User: How can a nanobody grip a flat run of strands where aromatic rings, opposite charges and small polar groups sit side by side? The target is a putative auto-transporter adhesin head GIN domain-containing protein from unclassified Bacteroidota.

Target sequence: MKAKSIFCLAVFAMSVMLLSNCKKDRTKHSREISDAQNIRGIVVEGSWSVYLRQGEQSSAKIEYSAFLDDKIEARVDNDGYLYLKVRRSIGITRDDLKAIVTIPKIEYIKASGASHIHSEGVFEGKANKIELNGASKINSLTYRGNDIDMTLNGASRCNMSGVAERAKIEANGSSEATMPDFTTKTLEIYLNGSSDAFITITERATGKLSGASKLRYRGNADLSGVQLSGASSIQKAE

Starting nanobody: DVQLQASGGGSVQAGGSLRLSCVASQNVDSIPAVGWYRQVPGSQRERVALILADDIEYAGSVEGRFTISRDNAKNSIYLQMNNLKPEDSAVYYCRATLDRPYWGQGTQVTVSS

Predicted starting complex, target first:
């Protein structure tokens, strides 16, 4: 008798456990989100790849690997906020969780964990709020509106373009707001820790920089309202 | 920066076909959004076709007649336009959105009745 019979019994138990742990079912499942008629904002938690497009009829679809079937929450609440969450699980990559969302306007974005947001189109608005936490990222979003408030925490990153009348940016930890093609008339800015921002300002800025934070800016603006402390700095870019 | 070079426009009679091409300066498989827009003088550009991740969307006026595709080996995005109508006459632009939107130069399409 070859050693394969003993190998199959003891190693079969270990191999079944190891194969089960290594053989995640990554077959793609797809699901349309019901009641997605009036999405006004998005709350994302986990390791999602979110693809937004501007369009007049709201819709949302998720695509996910089958091993996550019992771990996903994807729903729109009564206030029009789309929730995309996944229970904490080991071995999730962004290829395992994808959302494709059509939304006419974005009032609110909150992203936590390691989620990435891409967008296509121009998102208009009157007053808009963005909150990024953990290692979440907005890779591209074009905004045209009046007021936008952004809070970046942890190691989050925001890359936006467009225009505003007033922007407020608070960045903490090692967060980055890389927005040289975003033009605002006024900026209220708070950078702490080792956070950085790059933005175009046409009239004035106020706020406070601390730690080892850095503001780079384009435009002819009055920056005298920005207090500096620690090893923080302001640099006019070309 | 992504540079885009559009080509393939021209004149054609109604009912004819054209294929537009757009060559990118980098691999198109790494670009989350690629698409085609068109503009008639005096109007804003309108989105005609979009690939967002793997999801494809068309404007209603061209659905069933136009097909967008990409060829990652050639860094190219295509728009196959069949059964062309005079109202399809416009300057066509390819667009790619990575860290920000990038536009190709326009290519004129003229459809005579």
């Amino acid at each position: 008798m070859k050693a394969k019979s003993i190998f199959c019994l003891a190693v079969f138990a270990m191999s079944v456990m190891l194969l089960s742990n290594c053989k995640k079912d990554r077959t793609k499942h797809s699901r349309e989100i019901s009641d997605a008629q009036n999405i006004r904002g998005i709350v994302v938690e986990g390791s999602w790849s979110v693809y937004l497009r501007q369009g007049e009829q709201s819709s949302a679809k998720i695509e996910y690997s089958a091993f996550l079937d019992d771990k996903i929450e994807a729903r729109v609440d009564n206030d029009g906020y789309l929730y995309l969450k996944v229970r904490r699980s080991i071995g999730i990559t962004r290829d395992d969780l994808k959302a494709i969302v059509t939304i006419p306007k974005i009032e609110y974005i909150k992203a936590s964990g390691a989620s990435h947001i891409h967008s296509e189109g121009v998102f208009e608005g009157k007053a808009n709020k963005i909150e990024l936490n953990g290692a979440s990222k907005i890779n591209s979003l074009t905004y045209r509106g009046n007021d936008i408030d952004m809070t970046l925490n942890g190691a989050s990153r925001c890359n936006m373009s467009g225009v505003a009348e007033r922007a407020k940016i608070e960045a903490n930890g090692s967060s980055e707001a890389t927005m040289p093609d975003f033009t605002t008339k006024t900026l209220e800015i708070y950078l702490n820790g080792s956070s950085d921002a790059f933005i175009t300002i046409t009239e004035r800025a106020t706020g406070k920089l601390s730690g080892a934070s850095k503001l780079r800016y384009r435009g002819n603006a009055d920056l005298s309202g920005v207090q500096l402390s620690g090893a923080s700095s302001i640099q006019k870019a070309e | 920066d992504v540079q885009l070079q559009a080509s393939g426009g021209g004149s054609v009679q109604a009912g004819g076909s054209l294929r537009l091409s757009c060559v990118a300066s980098q691999n198109v498989d790494s670009i989350p959004a690629v698409g085609w827009y068109r503009q008639v003088p005096g109007s804003q550009r309108e989105r005609v076709a979009l690939i967002l991740a793997d999801d494809i969307e068309y404007a209603g006026s061209v659905e069933g007649r136009f097909t967008i595709s990409r060829d990652n080996a050639k860094n190219s995005i295509y728009l196959q336009m069949n059964n062309l109508k005079p109202e399809d006459s416009a300057v066509y632009y390819c667009r790619a959105t990575l860290d920000r939107p990038y536009w190709g130069q326009g290519t004129q399409v003229t459809v005579s009745s």

Reply: It has to cover the nonpolar surfaces while giving any buried charge a partner. The target presents Tyr51 and His118, positive Arg53, negative Glu120, and a polar patch around Ser140 and Asn159. Every structure and outcome here is computed, not measured. Numbering runs sequentially along each chain, without an antibody scheme.

User: The first step is P32G/T97S/D99N. In CDR1, Pro32 rests on the target's Tyr51 and His118. In CDR3, Thr97 hydrogen-bonds to Glu120 and Asp99 grazes the polar patch. What happens?

Reply: The variant underperforms badly in silico, with no reliable binding geometry. Trading proline for glycine may loosen CDR1, but the mutations cannot be judged separately. The starting design remains the parent.

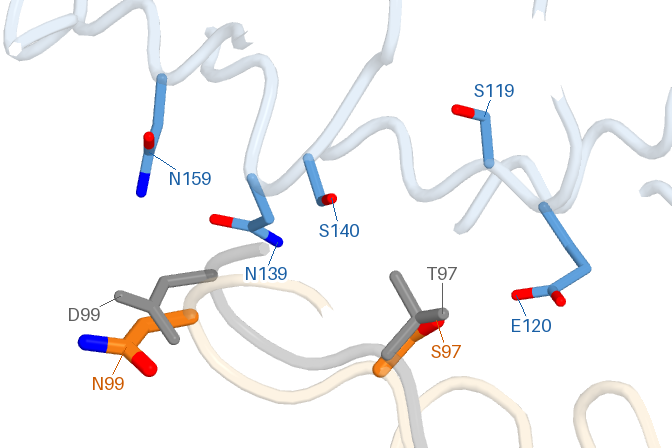
D99N and T97S overlaid on the parent's pose near target Glu120, Ser140 and Asn159, with old side chains gray, new ones orange and target residues blue. The close-ups each come from a single predicted structure, whose polar contacts are dashed; only those that persist from model to model count as bonds in the text.

User: What about R95K/T97A/D99L? Arg95 forms a salt bridge with the target's Glu120, and Thr97 and Asp99 are as before.

Reply: This outperforms the parent in silico and is carried forward. Lys95 keeps the bridge, and the binder's Arg47 gains its own to Glu120, perhaps offsetting the hydrogen bond Ala97 gives up. Leu99 lies against the target's Asn159 and pairs backbone to backbone with Ser140. CDR3 may sit more snugly, though the credit belongs to the set.

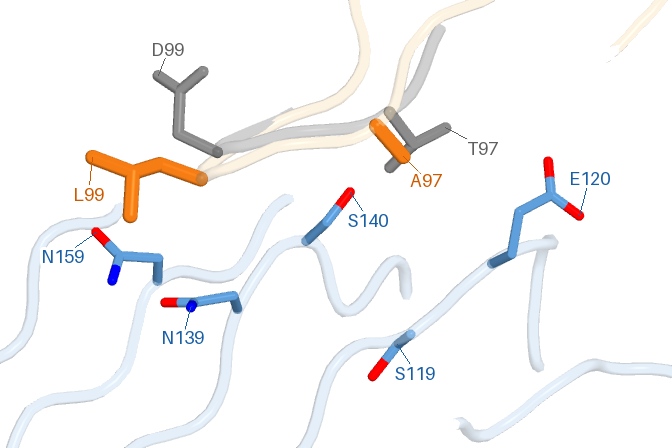
D99L and T97A beside target Glu120, Ser140 and Asn159.

User: In CDR2, the binder's Leu52 leans on the target's Tyr51 and Arg53. How does L52F do?

Reply: It underperforms by a wide margin in silico. The ring reaches further, adding the target's Leu52, His118, Ser119 and Glu120, but binder Pro32 leaves Tyr51, and binder Leu50 and Glu57 slip off Arg53. A rigid ring probably makes room at its neighbors' expense.

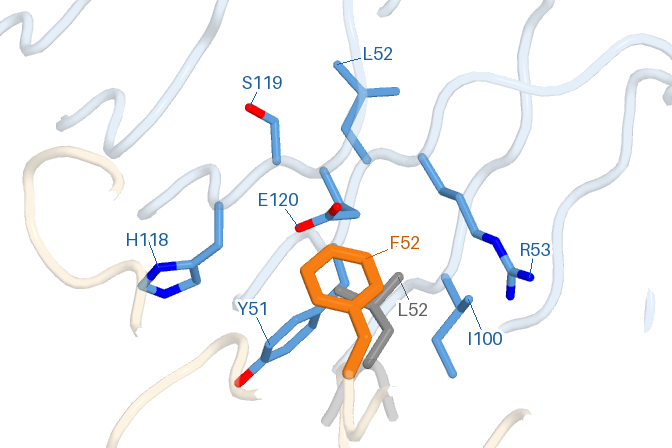
L52F among target Tyr51, Arg53, His118 and Glu120.

User: And L52M, replacing that same leucine over Tyr51 and Arg53?

Reply: Methionine outperforms leucine in silico, giving a new parent. It reaches the same target residues as phenylalanine, yet binder Pro32 and Leu50 keep their contacts, although Glu57 again eases off Arg53. A flexible, unbranched chain can plausibly fill this space with less disturbance.

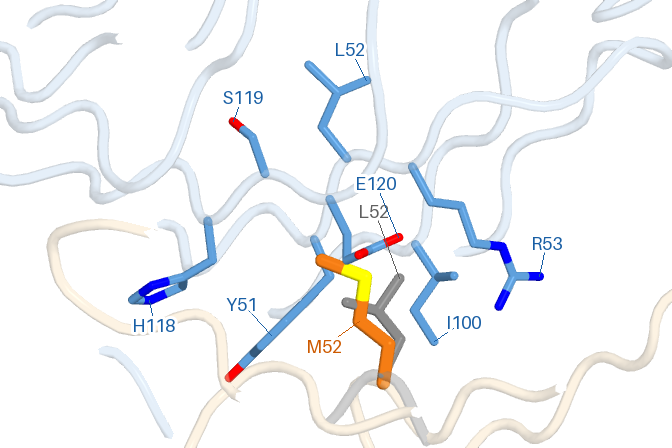
L52M among target Tyr51, Arg53, His118 and Glu120.

User: What does P32T do to the proline that sits on the target's Tyr51 and His118?

Reply: In silico, it underperforms heavily. Thr32 keeps both contacts and even hydrogen-bonds to His118, but binder Leu99 loses its backbone pairing with Ser140. Proline may hold CDR1 in a shape that seats the whole nanobody.

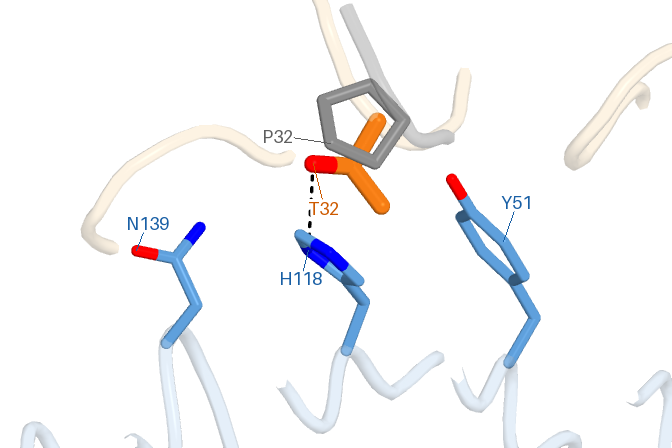
P32T next to target Tyr51 and His118.

User: Consider L98H/L99H/R100H. All three CDR3 residues make backbone hydrogen bonds to the target's Ser140, while Leu99 also touches Asn159 and Arg100 forms a salt bridge with Asp181.

Reply: The histidine variant greatly underperforms in silico. His98 keeps its bond, but His99 only brushes the patch, and His100 has a hydrogen bond to Asp181 in place of the bridge. A weaker hold along Ser140 is a likely cause.

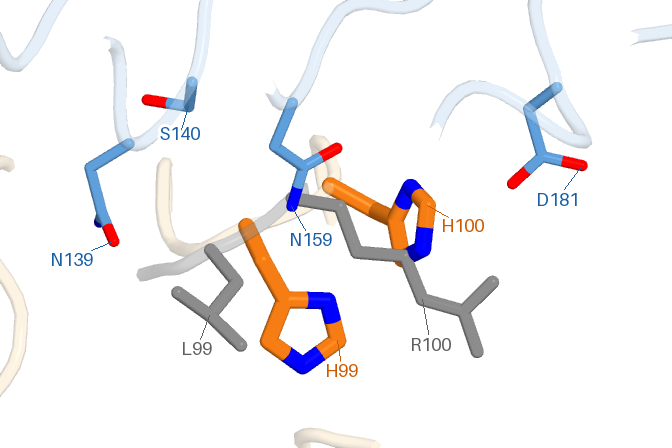
L99H and R100H near target Ser140, Asn159 and Asp181.

User: The binder's Ala53 touches the target's Tyr51 and Ile100. What comes of A53G?

Reply: It underperforms sharply in silico, and the complex has no dependable arrangement. Removing the methyl group takes away nonpolar contact and frees the CDR2 backbone, either of which could matter.

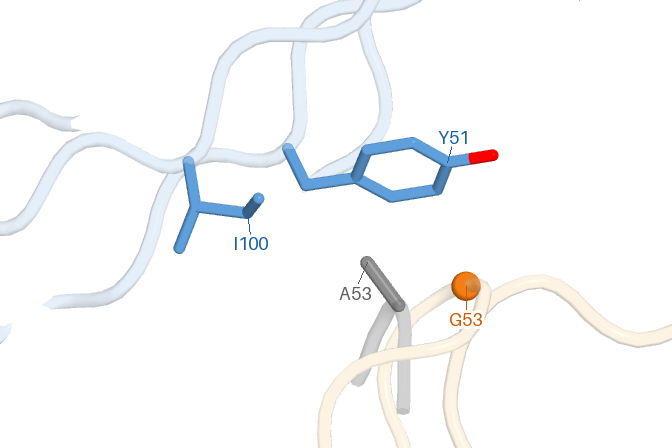
A53G beside target Tyr51 and Ile100.

User: And A97G? The binder's Ala97 only skims the target's Ser119, Glu120 and Ser140.

Reply: Glycine underperforms severely in silico here too, leaving the placement uncertain. Such light contacts don't explain the drop; alanine may help CDR3 keep its shape.

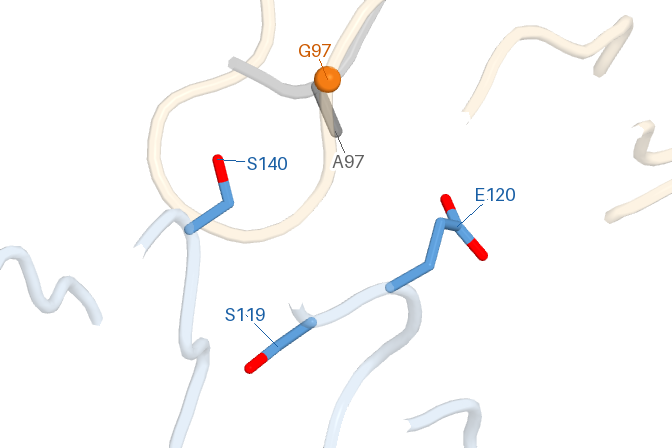
A97G overlaid on the parent's pose by target Ser119, Glu120 and Ser140.

User: The binder's Leu50 nestles against the target's Arg53 and Glu120. How does L50Y fare?

Reply: It strongly underperforms in silico, with no convincing docked structure. Leucine probably fits closely against the carbon stems of those charged side chains, a fit that a large ring with a polar tip may spoil.

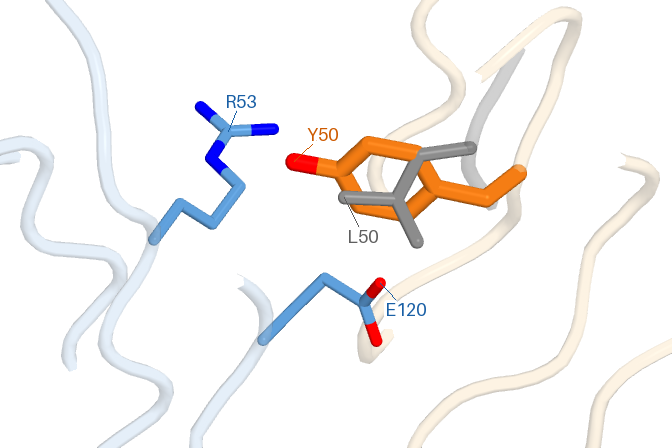
L50Y by target Arg53 and Glu120.

User: Take L50F/D55M/L98F. Besides that leucine, it replaces Asp55, salt-bridged to the target's Arg53 and Lys61, and Leu98, whose backbone bonds to Ser140.

Reply: The combination underperforms by a long way in silico and yields no trustworthy complex. A ring at position 50 and the loss of Asp55's charge are both plausible causes, but neither is isolated.

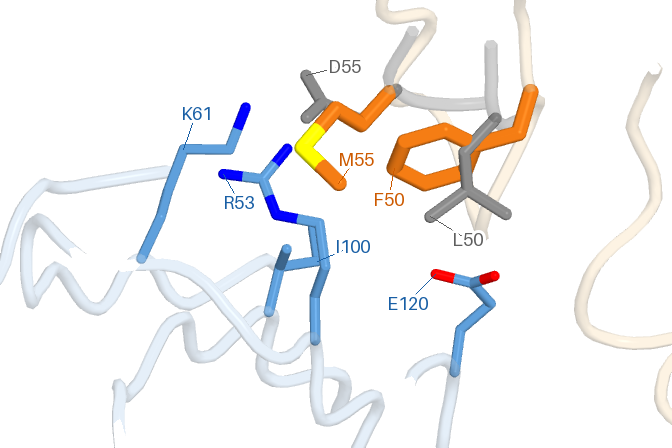
D55M and L50F near target Arg53, Lys61 and Glu120.

User: What of E57Y/R100Y/P101N? Glu57 hardly meets the target's Arg53, Arg100 bonds to Ser140 and bridges to Asp181, and Pro101 rests on Ser140.

Reply: The variant outperforms in silico and becomes the parent. Tyr57 lies against the target's Arg53. Tyr100 rests on Asn159 and hydrogen-bonds to it and to the Thr178 backbone, while Asn101 bonds to Thr142. Together these seem to outweigh the lost bridges to Asp181 and from Asp55 to Arg53, as well as binder Arg47 now lying near the like-charged Arg53.

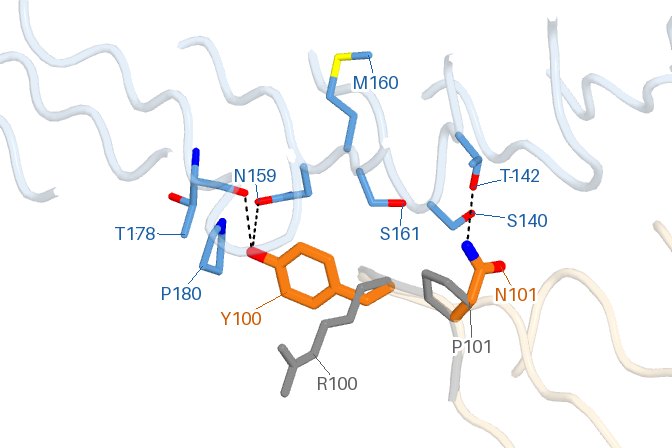
R100Y and P101N near target Thr142, Asn159 and Thr178.

User: How about P32T/Y57F/L98K? Pro32 is on the target's Tyr51 and His118, Tyr57 is on Arg53, and Leu98 now just brushes Asn139 and Ser140.

Reply: In silico, this markedly underperforms the parent. The new residues keep much the same partners, but binder Met52 loses Arg53 and Leu99 loses Asn159. P32T was costly alone and may be enough to explain it.

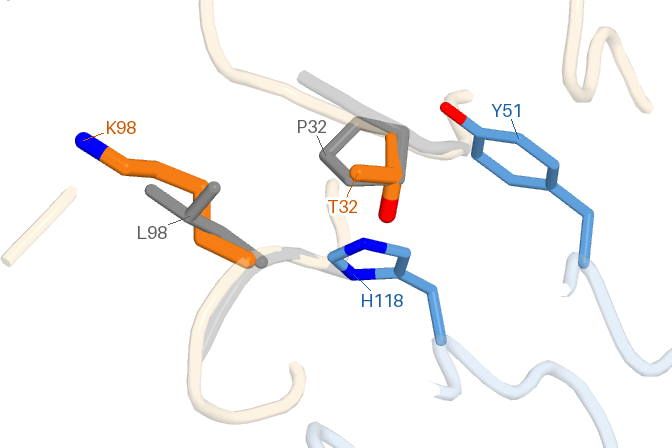
P32T and L98K, with target Tyr51 and His118.

User: Now L50D/A97E/L99S. Leu50 contacts the target's Arg53 and Glu120, Ala97 makes only glancing contacts, and Leu99 holds Ser140 and Asn159.

Reply: It underperforms substantially in silico, despite new polar bonds. Asp50 bridges to the target's Arg53, Glu97 bonds to His118 and Ser140, and Ser99 makes a backbone bond to Asn159. However, Asp50 sits near the negative Glu120, binder Arg47 loses its bridge to that residue, and Tyr100 leaves Asn159. Repulsion and the cost of stripping water from charges probably contribute.

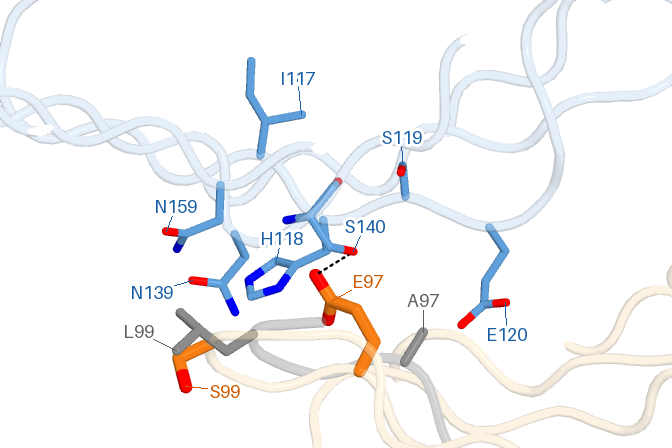
A97E and L99S near target His118, Glu120, Ser140 and Asn159.

User: What follows from Y57Q/L98V/Y100I? Tyr57 covers the target's Arg53, Leu98 makes little contact, and Tyr100 bonds to Asn159 and the Thr178 backbone.

Reply: The result underperforms considerably in silico. Gln57 and Val98 keep similar contacts, but Ile100 only grazes the target's Ser140 and Asn159, and binder Leu99 comes off Asn159. Losing Tyr100's ring and hydroxyl is the likeliest reason, though that mutation is not tested alone.

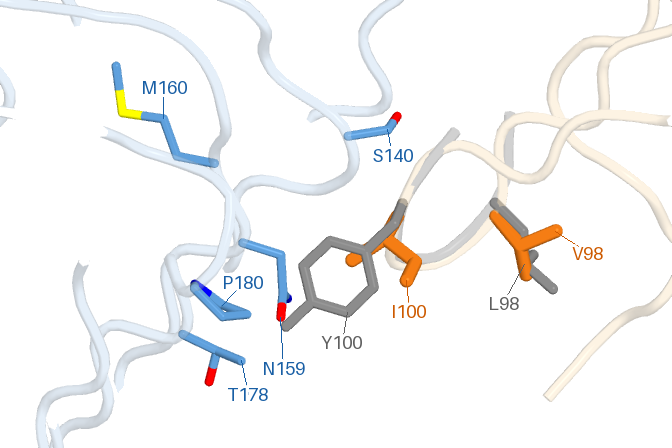
Y100I and L98V near target Ser140, Asn159 and Thr178.

User: And P32E/A33V/A97V? Pro32 sits on the target's Tyr51 and His118, Ala33 touches Glu120, and Ala97 lies just beside it.

Reply: This variant underperforms steeply in silico, with no well-defined binding mode. It removes the proline and adds branched side chains around Glu120, so a loosened loop or crowding could be responsible.

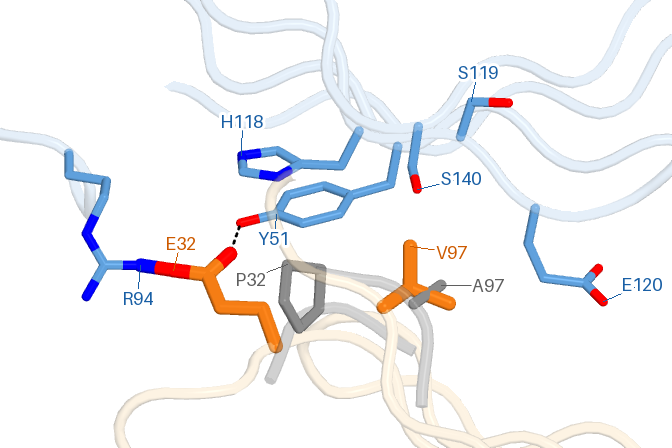
P32E and A97V near target Tyr51, His118 and Glu120.

User: What does L50N do where the binder's leucine meets the target's Arg53 and Glu120?

Reply: Asparagine underperforms leucine by a large margin in silico. It is similar in size and hydrogen-bonds to both target residues, and binder Asp55 regains its bridge to Arg53. Those bonds apparently do not repay the lost nonpolar packing, which suggests that this position needs leucine's greasiness as well as its shape.

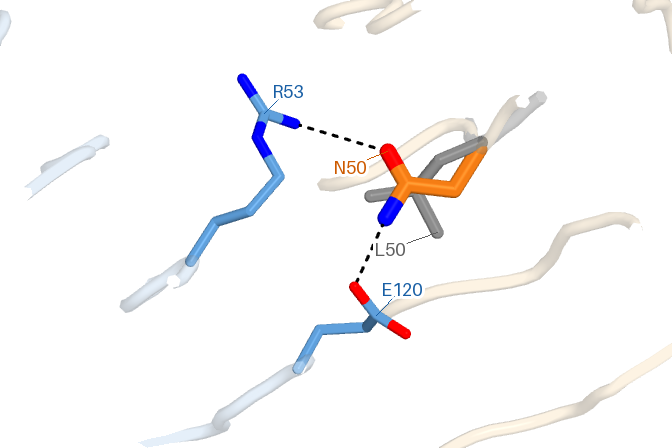
L50N by target Arg53 and Glu120.

User: How does L50Q/M52G/A53V fare? Leu50 has those same partners, Met52 spans the target from Tyr51 to Glu120, and Ala53 touches Tyr51.

Reply: It underperforms drastically in silico, and no credible complex emerges. Making position 50 polar, emptying 52 and enlarging 53 probably dismantles CDR2's nonpolar face, though the individual shares are unknown.

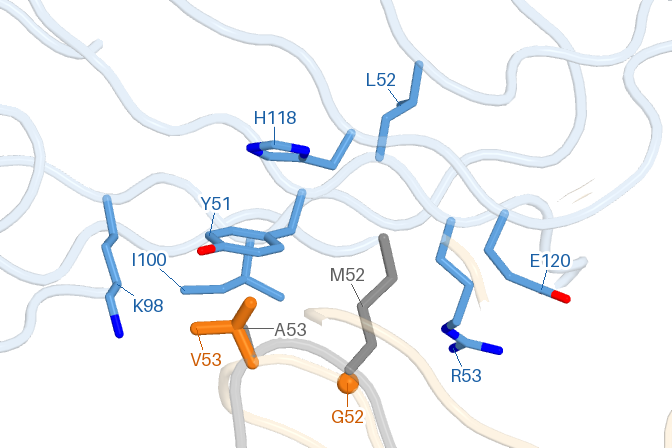
M52G and A53V overlaid on the parent's pose near target Tyr51, Arg53 and Glu120.

User: Which design comes out best overall?

Reply: The one carrying R95K/T97A/D99L, L52M and E57Y/R100Y/P101N. It far outperforms the starting nanobody in silico, and its interface is predicted with confidence.

Final sequence: DVQLQASGGGSVQAGGSLRLSCVASQNVDSIPAVGWYRQVPGSQRERVALIMADDIYYAGSVEGRFTISRDNAKNSIYLQMNNLKPEDSAVYYCKAALLYNYWGQGTQVTVSS

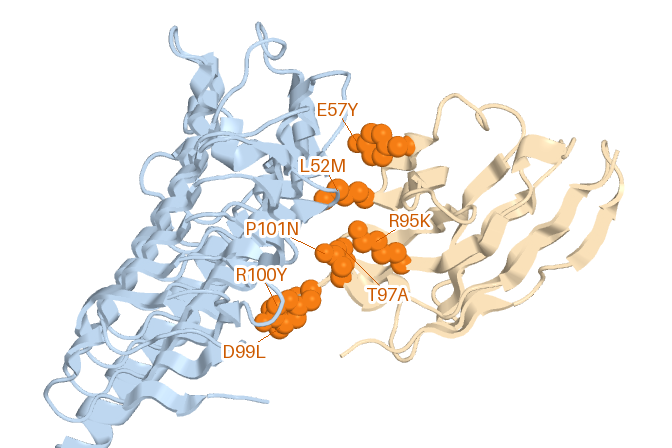
The whole final complex, with the target pale blue, the binder pale orange and side chains that differ from the start as orange spheres.

User: What does this target want from a binder?

Reply: The predictions favor a closely fitted nonpolar center. That means Pro32 on the target's Tyr51 and His118, Leu50 against Arg53 and Glu120, flexible Met52 across the strands, and small alanines at 53 and 97.

Around that center, the modelled interface gives the target's charges partners. Binder Tyr37, Arg47 and Lys95 engage Glu120, and Asp55 pairs with Lys61. The predictions also favor Tyr57 on the target's Arg53, Leu99 and Tyr100 along the Ser140 and Asn159 patch, and Asn101 at Thr142, although these are supported only as parts of combined mutations.

They disfavor glycine at 53 or 97, replacing Pro32, phenylalanine at 52, and aromatic or polar side chains at 50. An added hydrogen bond or a wider reach does not raise predicted binding here when it costs the existing fit.